# Reshaping a minibinder against a probable inactive acireductone dioxygenase

The starting design is an 86-residue minibinder that lays two helices across a loop-rich patch of its target, a probable inactive acireductone dioxygenase from Rhabditomorpha. All structures and binding effects described here are computed predictions, not laboratory measurements.

Target sequence: MQIWHMEPYPCGDRRLPHHVFPPKKLSPDQLLTLTGVVYYKVDLDDTVAMKKRLSRVRNERKVVSSDVLTINDSTPDFDEKLEDYYEPTTKSQDVVSMVLEGTCYYDVEPEEDEWIRIQLERGDLIVIPQGVSHRFTVTPQNFVQLQRFFPKKPDDVQG

Starting binder: GSSSSSSEEQELKLLIRKRIVTIVMEAVKAAFKRALAKEKAKLMAEAGSDSKALKEAEAKIAAKKKKLKKLQWKIHKGLEKYLESQ

On the binder's first helix, Thr22, Met25 and Glu26 gather around the target's Tyr9, while Lys18 and Val21 rest against its Cys11. Lys18 also forms a salt bridge with target Glu7, and Lys29 with target Asp113.

The second helix meets mostly acidic side chains. Its Lys65, Lys69, Gln72 and Lys77 pair with the target's Glu112, Glu109, Asp113 and Glu83, respectively. Binder Trp73 lies against target Tyr86, Glu87 and Pro88, and binder His76 and Glu80 hydrogen-bond to the backbone of target Pro10 and Gly12.

In each round, a script alters the current lead, meaning the best design so far, and the variant is compared with it.

## Lys18→Leu

Is Lys18→Leu deleterious to binding? Yes, the prediction is that it is. In the first helix, Lys18 supplies a charge for target Glu7 and a carbon chain to lean on Cys11. Leucine is hydrophobic but cannot make the salt bridge, which plausibly explains the loss, although the variant has no reliable pose to inspect. Lys18 stays.

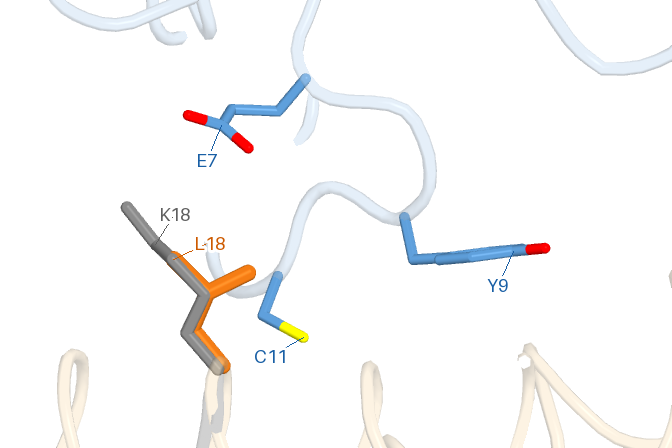
Lys18→Leu near target Glu7, Tyr9 and Cys11, with the old side chain in gray, the new one in orange and target residues in blue. The close-ups each come from a single predicted structure, whose polar contacts are dashed; a bond that most other predictions lack is treated as absent in the text.

## Lys29→Arg

Does Lys29→Arg reduce the binder's affinity for the target? No, predicted affinity seems steady. Both residues rest against target Asp113 and form a salt bridge with it, so either long, positive side chain appears to serve. The starting design remains the current lead.

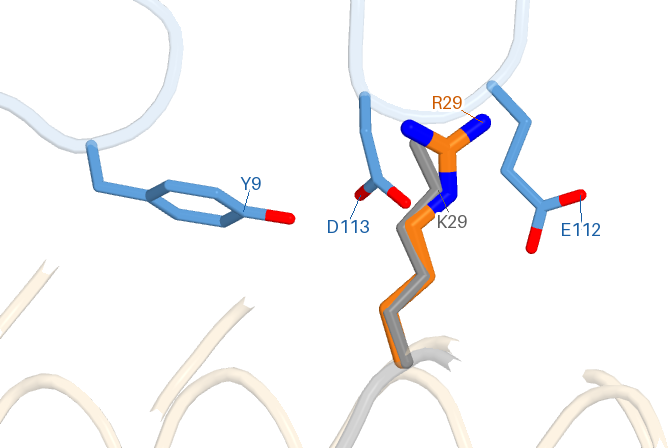
Lys29→Arg beside target Tyr9, Glu112 and Asp113.

## Lys70→Gln

Which direction does binding move with Lys70→Gln? Nowhere; in the model it stays about flat. Neither side chain at this second-helix position keeps a consistent hold on the target, so removing the charge costs no evident interaction. The replacement is set aside.

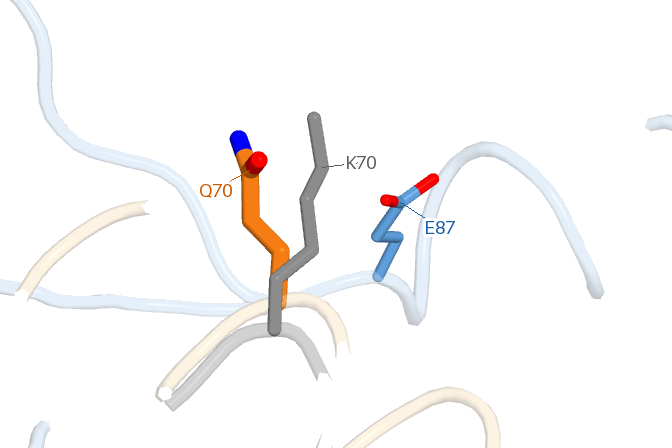
Lys70→Gln with target Glu87.

## Glu26→Leu/Lys29→Arg

Is Glu26→Leu/Lys29→Arg deleterious to binding? No, it is predicted to be advantageous. Leu26 sits against target Tyr9, as the glutamate did. Arg29 still touches Asp113 but without the salt bridge. Elsewhere, binder Lys69 gains a salt bridge to target Glu112, and binder Trp73 reaches target Arg14.

Since Arg29 alone changed little, adding Leu26 seems to make the difference, though it is never tried without the arginine. A hydrophobic side chain likely suits the tyrosine ring better than a carboxylate, especially near so many acidic residues. Both replacements enter the current lead.

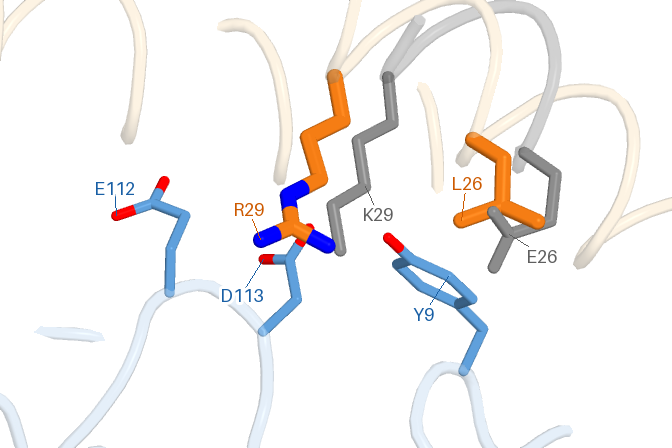
Glu26→Leu/Lys29→Arg alongside target Tyr9, Glu112 and Asp113.

## Trp73→Tyr

Does Trp73→Tyr reduce affinity? No, computed affinity seems to increase. The tryptophan on the second helix lies against target Arg14, Tyr86, Glu87 and Pro88. Tyrosine gives up the Arg14 packing, keeps the rest and adds a hydrogen bond to Glu83. Binder Arg29 also settles against target Glu112, and binder Lys69 against Pro88.

A smaller ring tipped with a hydroxyl probably fits this partly polar surface better. Tyr73 is carried forward.

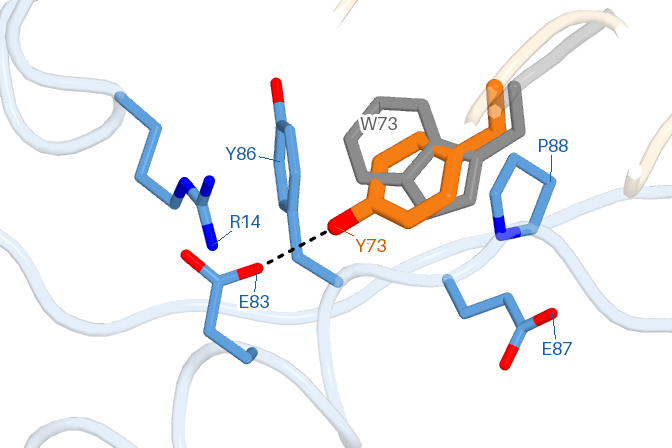
Trp73→Tyr among target Arg14, Glu83, Tyr86, Glu87 and Pro88.

## Val21→Phe

Which way does binding move with Val21→Phe? Steeply downward, according to the prediction. Val21 makes a compact contact between the first helix and target Cys11. With phenylalanine, no dependable binding arrangement emerges. The likely reason is that the ring needs more room than this spot offers, and valine is retained.

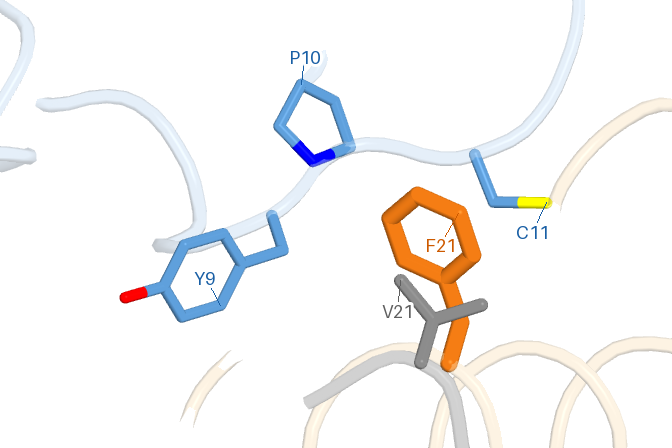
Val21→Phe next to target Tyr9, Pro10 and Cys11.

## Lys66→Gln

Is Lys66→Gln harmful to binding? No, the model finds it beneficial. Lys66, on the second helix, only grazes target Thr90, whereas glutamine hydrogen-bonds to it. Binder Tyr73 also gains a hydrogen bond to target Arg14. A shorter side chain whose amide can both donate and accept hydrogen bonds seems a better partner for threonine. Gln66 joins the current lead.

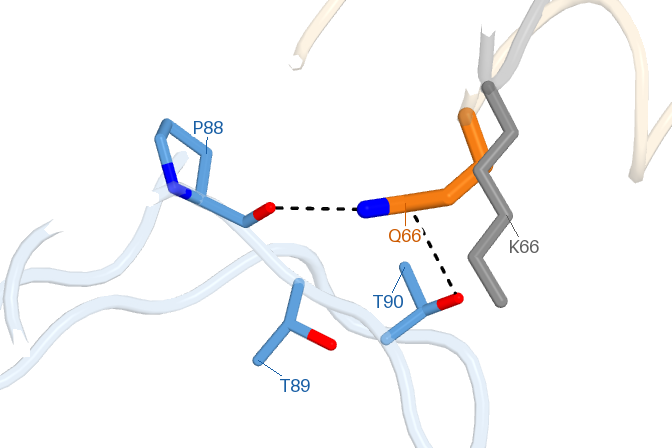
Lys66→Gln near target Pro88, Thr89 and Thr90.

## Lys69→Arg

Does Lys69→Arg lower affinity for the target? Yes, predicted affinity falls sharply. In the current lead, Lys69 lies against target Pro88 and Glu109 and forms salt bridges with Glu109, Glu112 and Asp113. Arginine keeps the salt bridges but loses that packing. Binder Thr22 also slips off target Tyr9, and Tyr73 loses its bond to Arg14.

Charge alone is evidently not enough. The broad guanidinium group may fit poorly where lysine's slim tip sits, disturbing the wider interface. Lysine is kept.

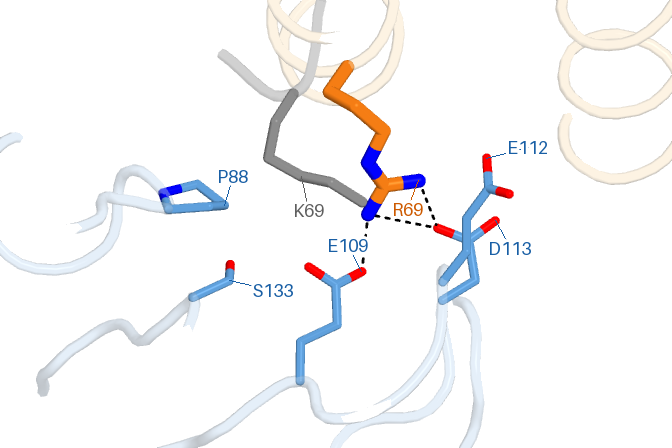
Lys69→Arg amid target Pro88, Glu109, Glu112, Asp113 and Ser133.

## Ser3→Tyr

Where does binding go with Ser3→Tyr? It is expected to stay roughly level. This position near the binder's N-terminus makes no lasting target contact with either residue. The bond from Tyr73 to target Arg14 disappears here too, suggesting that it is not essential by itself. The current lead is unchanged.

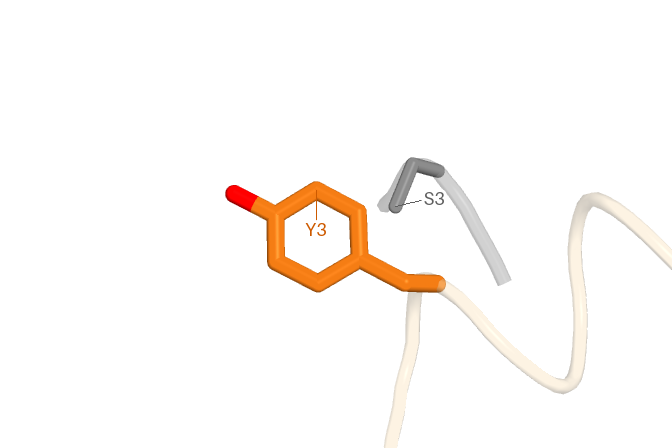
Ser3→Tyr, with the old binder laid onto the new pose and no target residue close enough to draw.

## Ser2→Asp

Is Ser2→Asp deleterious to binding? No, it is predicted to be neutral. Like its neighbor, this position lies away from the interface, so the added negative charge has no steady partner on the target. Ser2 remains.

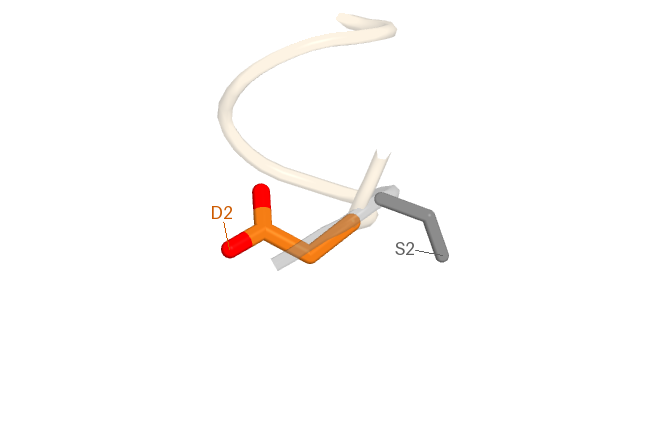
Ser2→Asp, with no target residue near enough to show.

## Lys69→Phe

Does Lys69→Phe reduce affinity? Yes, modelled affinity drops greatly. Phenylalanine cannot reproduce lysine's salt bridges to target Glu109, Glu112 and Asp113, and the variant finds no convincing pose. Together with the arginine result, this suggests that the site needs both a positive charge and a slender shape. The replacement is dropped.

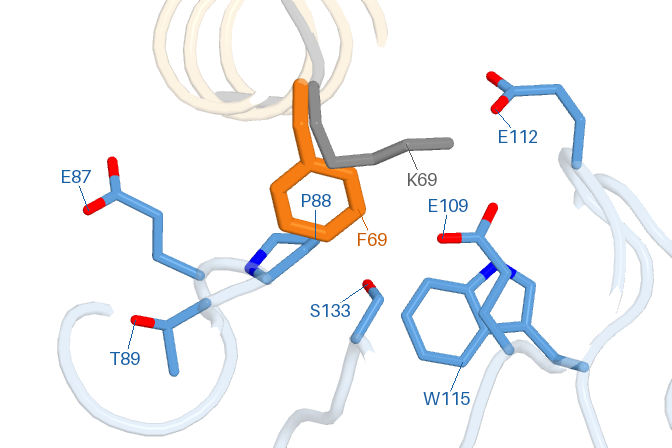
Lys69→Phe laid onto the earlier design's pose, with target Glu87, Pro88, Thr89, Glu109, Glu112, Trp115 and Ser133.

## Gln72→His

Which direction does binding move with Gln72→His? Far downward, in the model. Gln72 hydrogen-bonds from the second helix to target Asp113, while histidine leans on Tyr9 instead. Binder Arg29 gains a salt bridge to target Glu112 as Lys69 loses its own, and the bond from Tyr73 to Arg14 goes. The rigid ring may be unable to stand in for the flexible amide, unsettling nearby charge pairs. Gln72 stays.

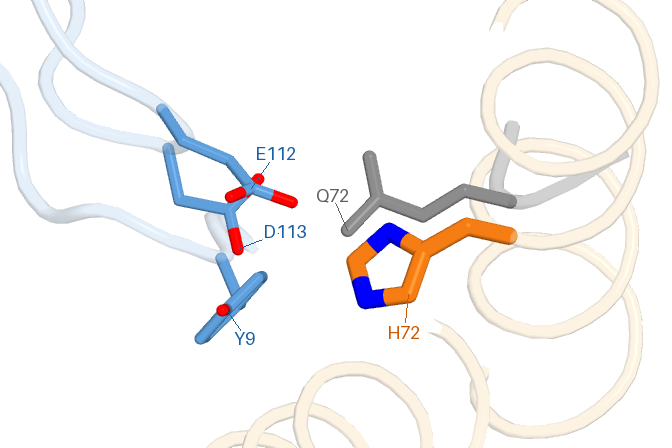
Gln72→His beside target Tyr9, Glu112 and Asp113.

## Gln72→Trp

Is Gln72→Trp deleterious to binding? Yes, it is predicted to be severely so. A large indole replaces the amide that bonded to target Asp113, and the pose becomes too uncertain to read contacts from. Crowding is a reasonable guess at the cause. The current lead stands.

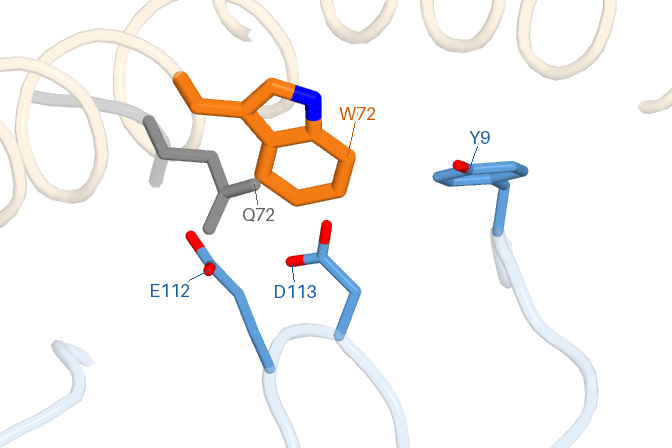
Gln72→Trp with target Tyr9, Glu112 and Asp113.

## Gln72→Arg

Does Gln72→Arg reduce affinity? Yes, computed affinity decreases, though less than with either ring. Arginine rests on target Glu112 and forms salt bridges with Glu112 and Asp113. However, binder Lys69 loses its bridge to Asp113 and now touches Ser133, and Tyr73 again lets go of Arg14.

The new charge may simply compete with Lys69 for the same partners. Every substitute tried here is also bulkier than glutamine, which remains in place.

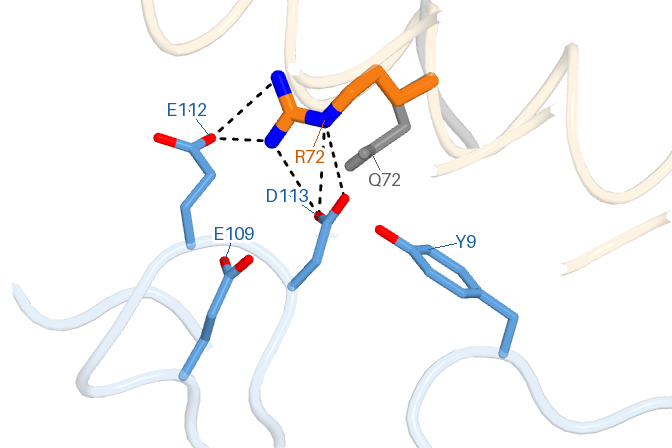
Gln72→Arg near target Tyr9, Glu109, Glu112 and Asp113.

## Gln10→Glu

Which way does binding shift with Gln10→Glu? Hardly at all, by the prediction. Neither residue at this early first-helix position holds onto the target. Binder Gln66 picks up a hydrogen bond to target Thr89, without a clear benefit. The replacement is not adopted.

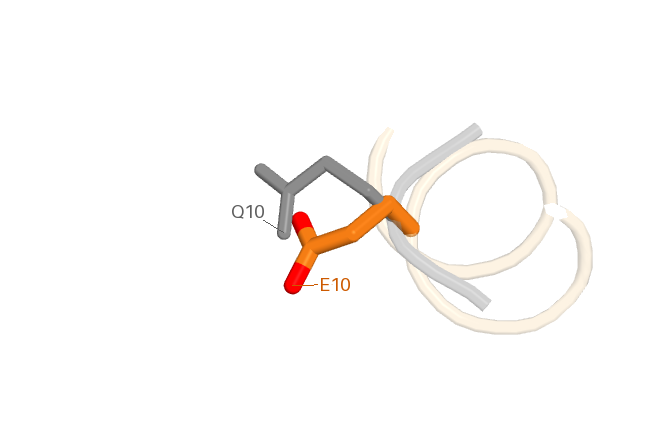
Gln10→Glu, with no target residue within drawing range.

## Leu14→Met/Lys69→Arg

Is Leu14→Met/Lys69→Arg deleterious to binding? Yes, the predicted loss is large. Leu14 has no regular target contact, and methionine only brushes Cys11. Arg69 keeps the salt bridges and touches target Glu112, but again loses the packing on Pro88 and Glu109. Binder Thr22, Lys70 and Tyr73 also lose their contacts with target Tyr9, Glu87 and Arg14, respectively.

Arg69 was very costly alone, so it could account for this result, and Met14 does not rescue it. Neither is kept.

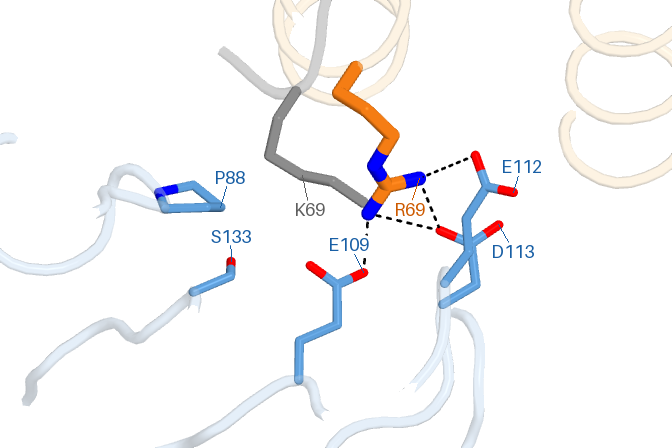
The Lys69→Arg replacement of this pair, with target Pro88, Glu109, Glu112, Asp113 and Ser133.

## What this target wants from a binder

The best design carries Glu26→Leu/Lys29→Arg/Lys66→Gln/Trp73→Tyr. It is predicted to bind far better than the start, with a confidently modelled interface.

Final binder: GSSSSSSEEQELKLLIRKRIVTIVMLAVRAAFKRALAKEKAKLMAEAGSDSKALKEAEAKIAAKKQKLKKLQYKIHKGLEKYLESQ

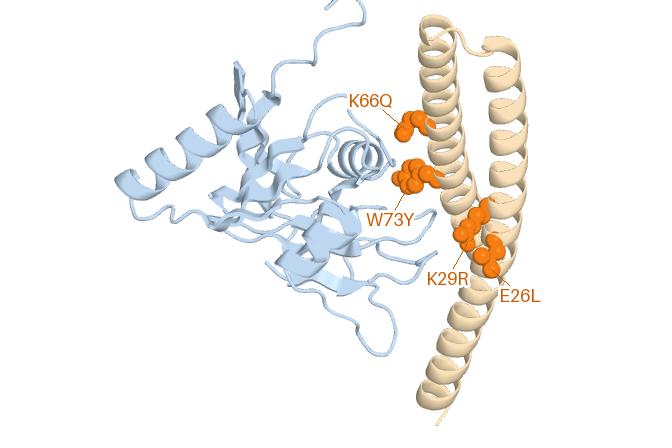
The whole final complex, with the target in pale blue, the binder in pale orange and side chains that differ from the start as orange spheres.

On the binder's first helix, the predictions favor hydrophobic cover for target Tyr9, with Leu26 joining Thr22 and Met25. They prefer compact Val21 against target Cys11, and Lys18 paired with target Glu7. Either lysine or arginine appears workable at position 29.

On the second helix, they favor Lys69 in the target's cluster of Glu109, Glu112 and Asp113, with neutral Gln72 beside it. Gln66 offers a hydrogen bond to target Thr90, and Tyr73 combines ring packing with a bond to target Glu83. Binder His76, Lys77 and Glu80 keep their contacts in the final design, but no round tests them.

The predictions argue against bulky rings at binder positions 21, 69 and 72, leucine at 18, and arginine at 69 or 72, however inviting the acidic surface looks. Replacements away from the interface make little difference. What the models favor is a side chain that matches its patch of the target in size as well as chemistry, without displacing its neighbors.